# Designing a minibinder, swap by swap

The target is a pyridoxamine 5'-phosphate oxidase N-terminal domain-containing protein.

Target sequence: MKEFIANIQTAIIGTLDAKGDPFSSYAPYVYDNNRFYVYISDIATHAKNIQANPKASLFFVEDESKTENLFARKRVSLQCDSTKIVRWTERFEAVMGLFAQKFDAKMVKTLKKMTDFNLYELKVNYGEATFGFGKAYFVGGENMDELVARTGDNPHHGVK

Starting binder: MKRYSKLTDDEAEKIRNEYGEYLLDNGIEKPKFEDFIEFLKSKGVEVSGKKDYKLALGYLLWARLKYIEKNGKENYEEVYKEFDEVEDQ

In silico complex, binder last:
Amino acid sequence: MKEFIANIQTAIIGTLDAKGDPFSSYAPYVYDNNRFYVYISDIATHAKNIQANPKASLFFVEDESKTENLFARKRVSLQCDSTKIVRWTERFEAVMGLFAQKFDAKMVKTLKKMTDFNLYELKVNYGEATFGFGKAYFVGGENMDELVARTGDNPHHGVK
Amino acid sequence: MKRYSKLTDDEAEKIRNEYGEYLLDNGIEKPKFEDFIEFLKSKGVEVSGKKDYKLALGYLLWARLKYIEKNGKENYEEVYKEFDEVEDQ
Repeated sequence: MKEFIANIQTAIIGTLDAKGDPFSSYAPYVYDNNRFYVYISDIATHAKNIQANPKASLFFVEDESKTENLFARKRVSLQCDSTKIVRWTERFEAVMGLFAQKFDAKMVKTLKKMTDFNLYELKVNYGEATFGFGKAYFVGGENMDELVARTGDNPHHGVK
Repeated sequence: MKRYSKLTDDEAEKIRNEYGEYLLDNGIEKPKFEDFIEFLKSKGVEVSGKKDYKLALGYLLWARLKYIEKNGKENYEEVYKEFDEVEDQ
């Protein structure tokens, strides 16, 4: 699971609007110490949504062009709670340093100066993963980063 | 005295709000970093060493950018250059 997610540079984000309707978006992310981080603008819909309701999902899916069977496309779906990280604290600086290592450091410096961007921590509380027919898992373990098989719940077991 | 880098998120926001009120009460529109250091000391917070300096100055410059944005057309290229100098240290 960690290796699969690490090969994907952006997360697809699900958020809830004021009516409780789902909204899909994306952002570059950092993963560190079993937490996900996104640095997003307050004027964007997904930022407004998580400020009003801290529930968010993260979705990671295999590139369509690299998928042999689109009906069995490899994917990870995570349900998270979000928390805003206060700017110019030790923690904020540490995480922004990780963004600068993973992405273009000059671009990160520029975005860090923008007054409407905020850093959000996403803690996983539930997850599912699929790596082909018959390869369905829950995400579990103390740090919500381990796979637990679902073989009894998958009627398509053995399909290649 | 507690070091600036050891403030929790809640503590950092509280002291920053108090600093904002201090500026308003004293009619200070262009605060100097030295004044911010003295204010922090008056609240039992020490800025000591490179890490504390970077965090405190970074906040002050970012707050100045927010002020410029809210209050109009001032050119903030100079503040951006100061930011880059802080980040490069």

All structures and binding effects described here are computed predictions, not experimental measurements.

## Round 1

Q: The binder's Tyr4, in a loop, grazes target Trp88, while Tyr59 in helix 3 packs against it. What does Y4W+Y59V do?

A: The pair is expected to reduce affinity sharply, so the starting design remains the template for further swaps. No reliable bound structure emerges. Valine may be too short to cover Trp88, though either swap could be responsible.

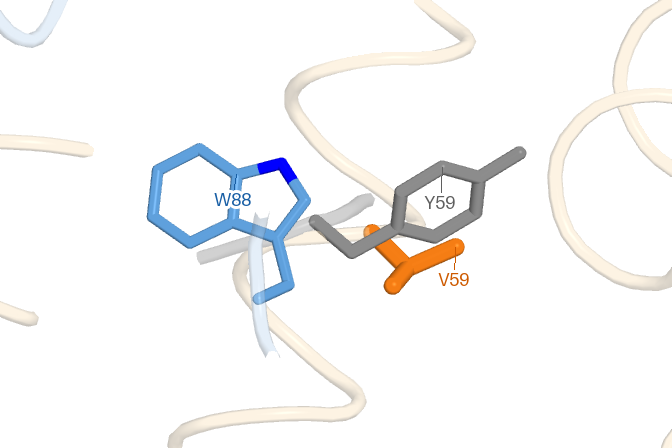
Y59V beside target Trp88, with the old side chain gray, the new one orange and target residues blue. Only one of the repeated predictions is pictured each time, with dashes for its possible hydrogen bonds; the text counts only contacts that most of the models share.

## Round 2

Q: Binder Leu55 in helix 3 touches target Trp88, Thr89, Glu90 and Glu93; binder Tyr80 in helix 4 rests on target Lys113. How does L55M+Y80L fare?

A: It is predicted to be harmful and is dropped. The binder cannot be placed with confidence, so there are no new contacts to explain why.

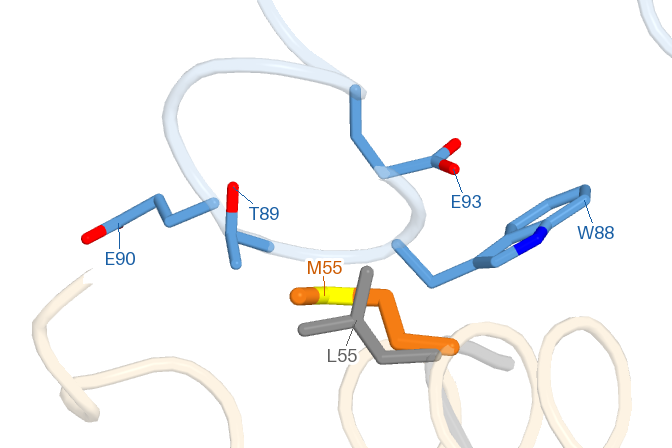
L55M among target Trp88, Thr89, Glu90 and Glu93.

## Round 3

Q: In binder helix 3, Tyr59 and Trp62 both contact target Trp88, and Trp62 also reaches target Arg87 and Thr115. What follows from Y59E+W62Y?

A: These swaps are expected to reduce affinity, and the template stands. The binding geometry becomes uncertain. A charge and a smaller ring plausibly offer Trp88 poorer nonpolar cover.

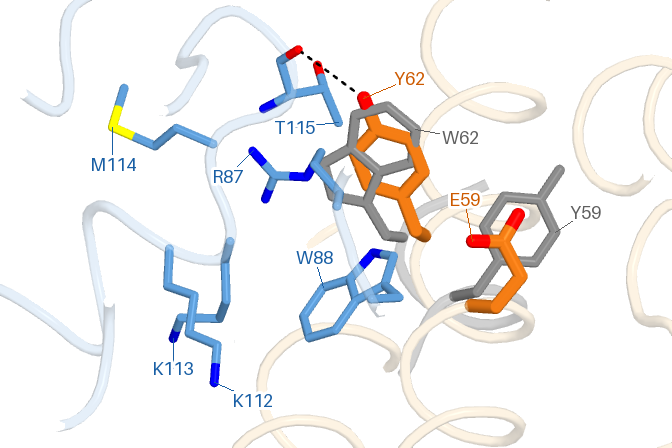
Y59E+W62Y with target residues including Arg87, Trp88 and Thr115.

## Round 4

Q: What happens with Y80L alone, where the binder's tyrosine lies against target Lys113?

A: The swap is predicted to be harmless but brings no clear gain, and is not kept. Leucine still meets Lys113, and binder Glu69 adds packing on target Thr115. The ring appears dispensable, which points to L55M as the likely problem in round 2.

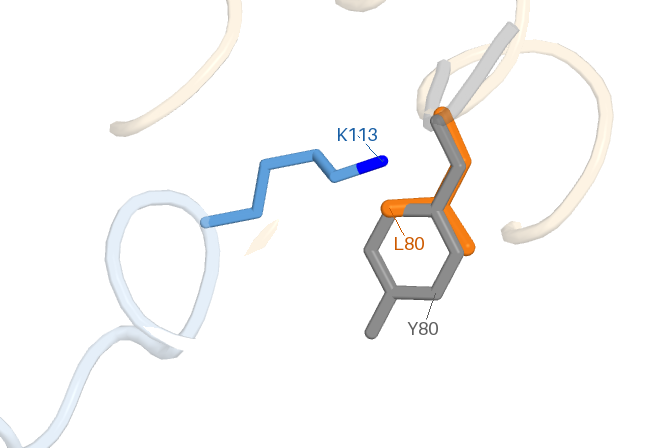
Y80L next to target Lys113.

## Round 5

Q: Binder Lys66 in helix 3 touches target Thr115. Binder Glu87 in helix 4 packs and forms a salt bridge with target Lys112, but sits near the like-charged target Glu93. What about K66Q+E87K?

A: This combination is predicted to be very harmful and is discarded. It yields no trustworthy complex. Reversing the charge may turn attraction to Lys112 into repulsion, but the effect of K66Q cannot be separated out.

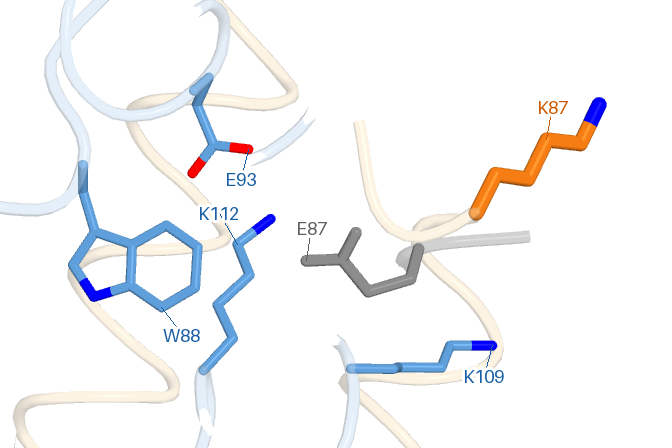
E87K with target Trp88, Glu93, Lys109 and Lys112.

## Round 6

Q: Binder Gly58 in helix 3 scarcely reaches target Trp88, and binder Tyr80 leans on target Lys113. How does G58L+Y80L compare with the template?

A: It is expected to enhance affinity and becomes the template. Leu58 packs against Trp88, and Leu80 retains Lys113. Binder Lys6 gains a salt bridge to target Glu90, and binder Glu69 packs on target Thr115. Since Y80L alone is neutral, the gain probably comes from Leu58 filling space beside the tryptophan.

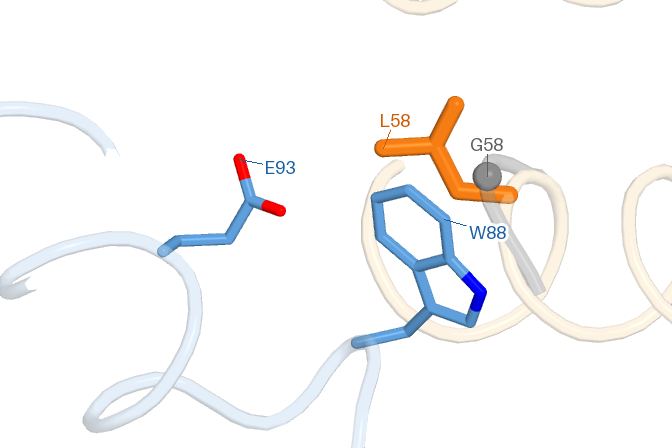
G58L near target Trp88 and Glu93.

## Round 7

Q: Binder Asp9 in helix 1 touches target Val86 and hydrogen-bonds to its backbone. The binder's loop residue Glu69 packs and hydrogen-bonds with target Thr115. What comes of D9H+E69V?

A: The swaps are expected to reduce affinity greatly, and neither is kept. His9 lies against target Ile85 and Val86, while Val69 hardly meets Thr115. Both positions lose their hydrogen bonds, and the added packing apparently fails to compensate.

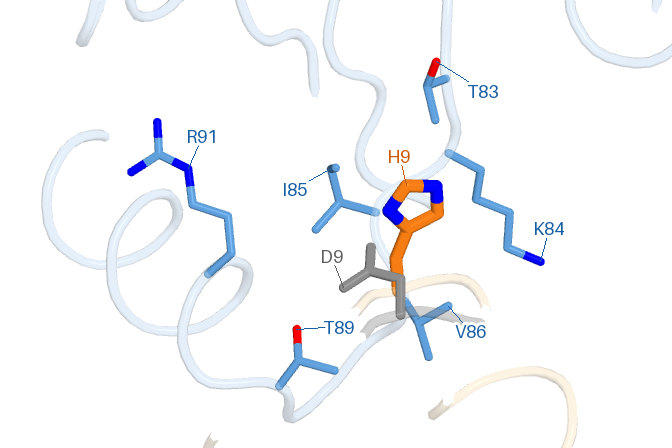
D9H with target residues including Lys84, Ile85 and Val86.

## Round 8

Q: Binder Arg16 in helix 1 hydrogen-bonds to the backbone of target Arg87 and Trp88. Where does R16Q lead?

A: Glutamine is predicted to be helpful and joins the template. It bonds only to the Arg87 backbone, and binder Glu69 loses its contacts with target Thr115, so contacts alone do not explain the gain. Perhaps a neutral donor is better suited to the neighborhood of positively charged Arg87.

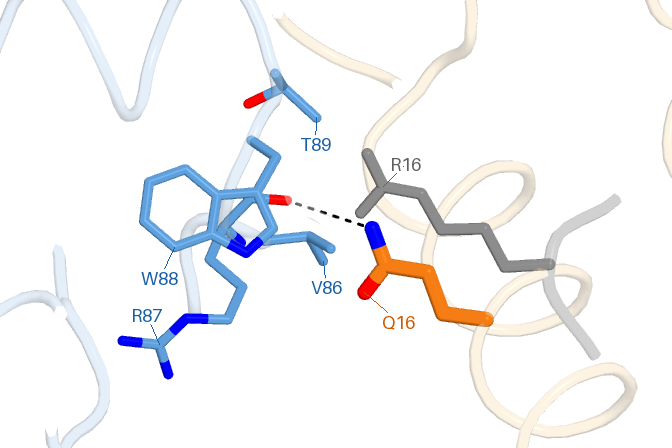
R16Q alongside target Val86, Arg87, Trp88 and Thr89.

## Round 9

Q: The binder's loop residue Ser5 now touches target Glu90, and binder Tyr59 sits against target Trp88. What is the effect of S5F+Y59W?

A: Together they are predicted to be strongly harmful, leaving the template unchanged. Phe5 finds no lasting partner. Trp59 still meets Trp88, but binder Leu55 loses target Glu93, hinting that the added bulk shifts the fit.

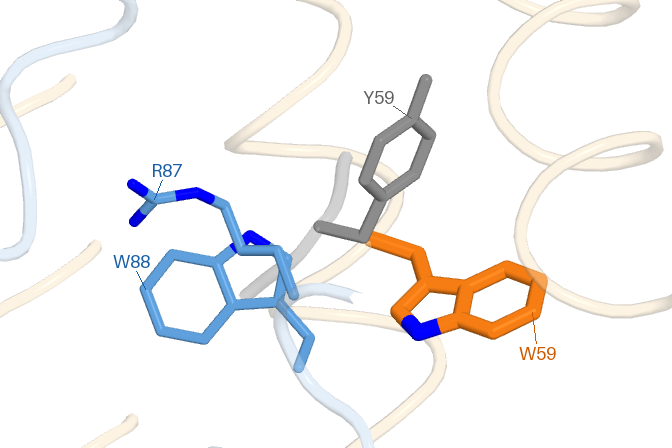
Y59W beside target Arg87 and Trp88.

## Round 10

Q: Binder Asp9 holds target Val86 by packing and a backbone hydrogen bond, and now forms a salt bridge with target Arg91. Binder Phe83 in helix 4 contacts target Trp88 and Lys113. How does D9N+F83L turn out?

A: It is expected to enhance affinity, and both swaps enter the template. Asn9 gives up the salt bridge but bonds to the backbone of target Lys84 as well as Val86. Leu83 keeps the same partners, and binder Asp84 adds packing on Lys113. An amide can both donate and accept hydrogen bonds, which may suit this exposed backbone, though neither swap is tested alone.

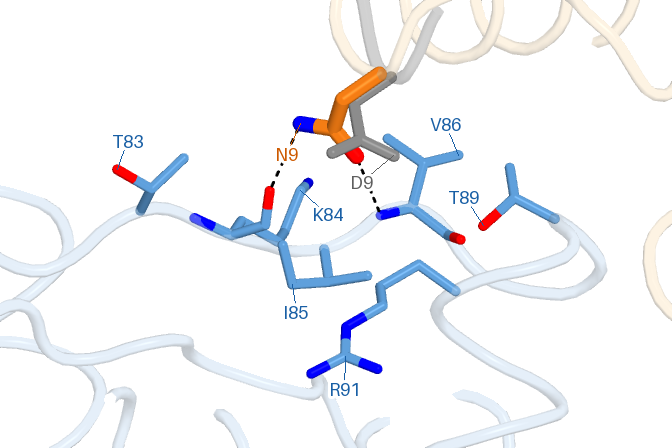
D9N with target residues including Lys84, Val86 and Arg91.

## Round 11

Q: Binder Leu65 in helix 3 only brushes target Lys113 and Thr115, while binder Glu87 pairs with target Lys112. What does L65S+E87M change?

A: Affinity is expected to stay about level, and the template is retained. Ser65 skims Thr115, and Met87 packs against target Trp88, Lys109, Lys112 and Lys113. Broader packing may offset the lost salt bridge, although nearby hydrogen bonds also rearrange.

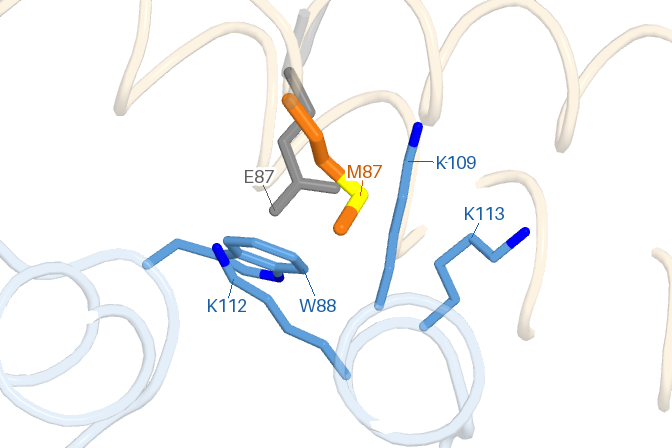
E87M among target Trp88, Lys109, Lys112 and Lys113.

## Round 12

Q: Binder Leu55 rests on target Trp88 and Glu93, and binder Asp84 in helix 4 packs and forms a salt bridge with target Lys113. What should we expect from L55V+D84L?

A: The pair is predicted to be very harmful and is set aside. No dependable binding arrangement is found. Valine's shorter reach, the missing negative charge, or both could be the cause.

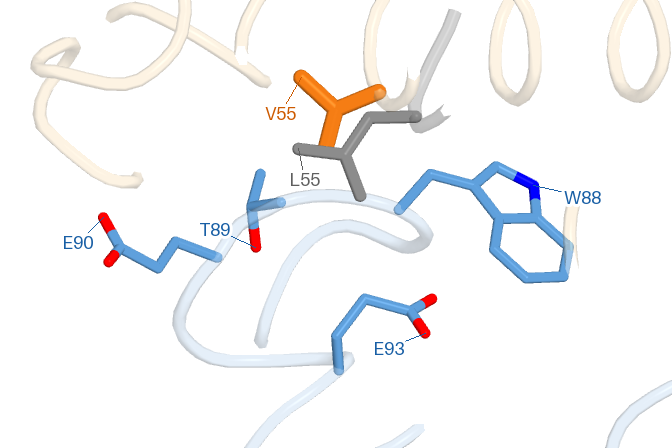
L55V with target Trp88, Thr89, Glu90 and Glu93.

## Round 13

Q: The binder's Leu58 and Leu83 both press on target Trp88, with Leu83 also touching target Lys113. How does the design respond to L58F+L83Q?

A: This change is expected to reduce affinity steeply, so both leucines stay. Phe58 maintains contact with Trp88, but Gln83 loses it and only grazes Lys113. A polar amide probably suits this nonpolar cluster poorly, and the larger ring may contribute too.

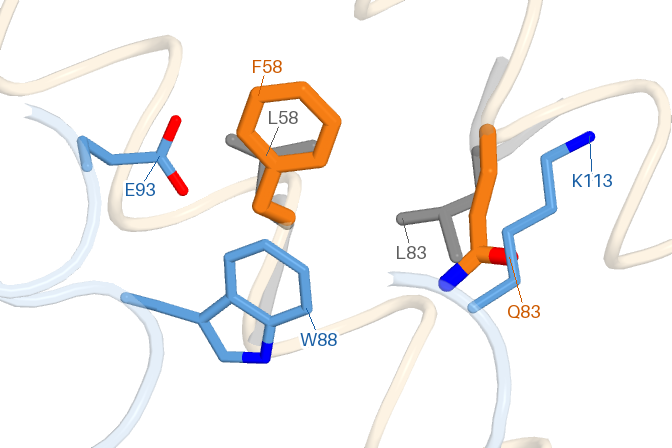
L58F+L83Q around target Trp88, Glu93 and Lys113.

## Round 14

Q: Binder Glu13 in helix 1 forms a salt bridge with target Lys84 and touches target Val86; binder Leu58 meets target Trp88. What about E13H+L58F?

A: It is predicted to be harmful and is not carried forward. His13 keeps Val86 but loses the salt bridge. Phe58 reaches target Trp88 and Glu93, while binder Lys66 lets go of target Thr115. Lost charge pairing or displacement by the ring could account for the result.

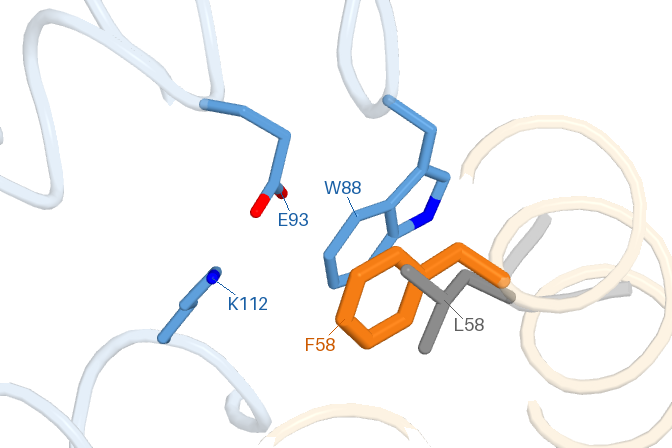
L58F near target Trp88, Glu93 and Lys112.

## Round 15

Q: Binder Gln16 hydrogen-bonds to the backbone of target Arg87. What does Q16E do?

A: Glutamate is expected to reduce affinity, so glutamine remains. Glu16 touches target Val86, but the backbone bond is gone. The side chains are nearly the same shape, suggesting that this site needs a hydrogen-bond donor, which a carboxylate lacks.

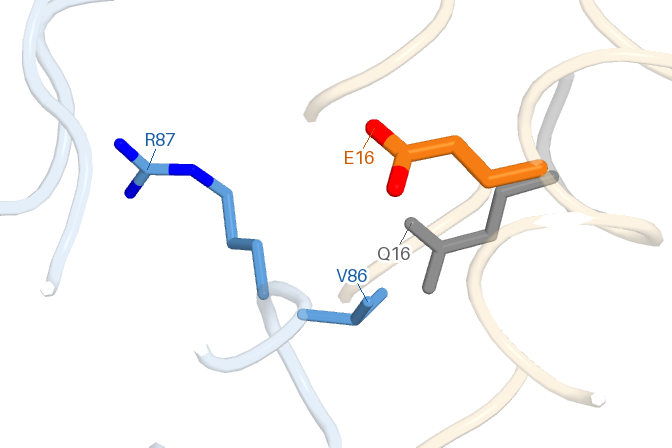
Q16E beside target Val86 and Arg87.

## Round 16

Q: Binder Lys51 in helix 3 packs and forms a salt bridge with target Glu90, and binder Tyr59 contacts target Trp88. How does K51N+Y59W perform?

A: The combination is predicted to be harmful, and the template holds. Asn51 replaces the salt bridge with a hydrogen bond, while Trp59 stays on Trp88. Weaker charge attraction may matter, as may Y59W, which this design shares with round 9.

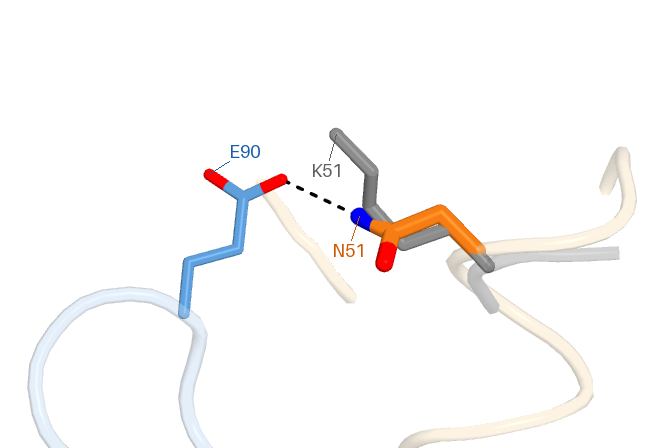
K51N next to target Glu90.

## Round 17

Q: Binder Gln16 bonds to the backbone of target Arg87, and binder Asp88 in helix 4 forms a salt bridge with target Lys109. What results from Q16W+D88Y?

A: These swaps are predicted to be severely harmful and are rejected. Trp16 spreads over target Val86, Arg87 and Trp88, and Tyr88 lies on Lys109. Both original polar links vanish, as does the bridge from binder Glu13 to target Lys84. Aromatic packing seems a poor substitute for them.

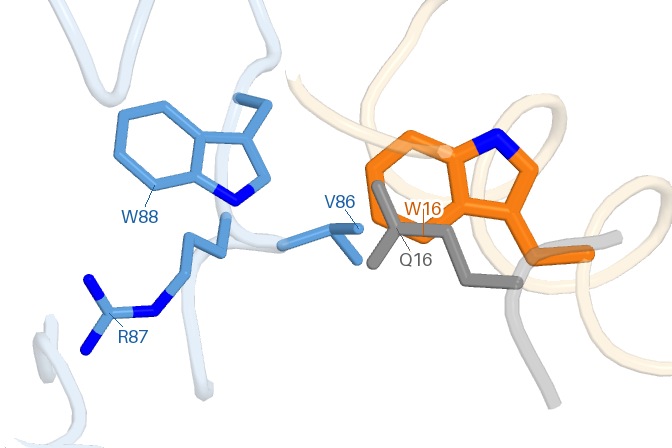
Q16W with target Val86, Arg87 and Trp88.

## Round 18

Q: Binder Tyr59 packs against target Trp88. What happens when Y59F removes its hydroxyl?

A: The swap is expected to reduce affinity, so tyrosine stays. Phe59 still packs against Trp88, and the contacts offer no explanation for why the hydroxyl appears to matter.

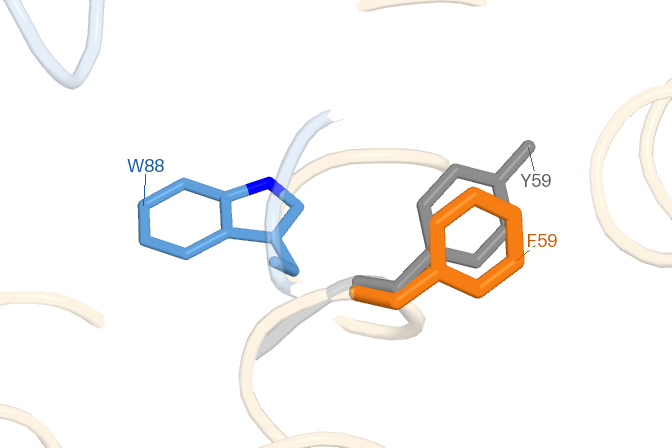
Y59F beside target Trp88.

## What the predictions favor

The best design is the template from round 10, carrying D9N+R16Q+G58L+Y80L+F83L. Together these swaps are expected to enhance affinity greatly over the start, and the interface is modelled with confidence.

Final binder: MKRYSKLTNDEAEKIQNEYGEYLLDNGIEKPKFEDFIEFLKSKGVEVSGKKDYKLALLYLLWARLKYIEKNGKENYEEVLKELDEVEDQ

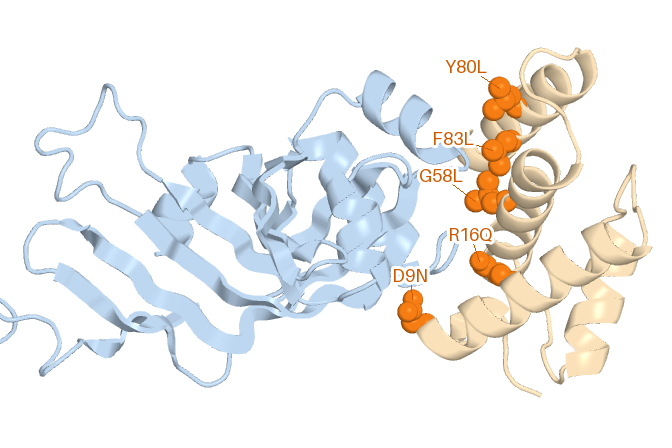
The final complex, with the target pale blue, the binder pale orange and side chains that differ from the start as orange spheres.

The predictions favor a close nonpolar fit around target Trp88, supplied by binder Leu55, Leu58, Tyr59, Trp62 and Leu83. The clearest preferences are leucine over glycine at 58 and tyrosine over phenylalanine at 59. Binder position 80, against target Lys113, accepts either leucine or tyrosine.

Along the target backbone from Lys84 to Arg87, they favor neutral amides: binder Gln16 and, less certainly, Asn9. Around the edges, they favor keeping complementary charges, with binder Glu13, Lys51, Asp84 and Asp88 facing target Lys84, Glu90, Lys113 and Lys109, respectively. Binder position 87 appears to tolerate methionine as well as glutamate.

The predictions argue against glutamate at binder position 16. More tentatively, since the evidence comes from paired swaps, they also discourage replacing Leu55, putting polar groups or larger rings into the cluster around target Trp88, placing lysine opposite target Lys112, and trading backbone hydrogen bonds for bulk.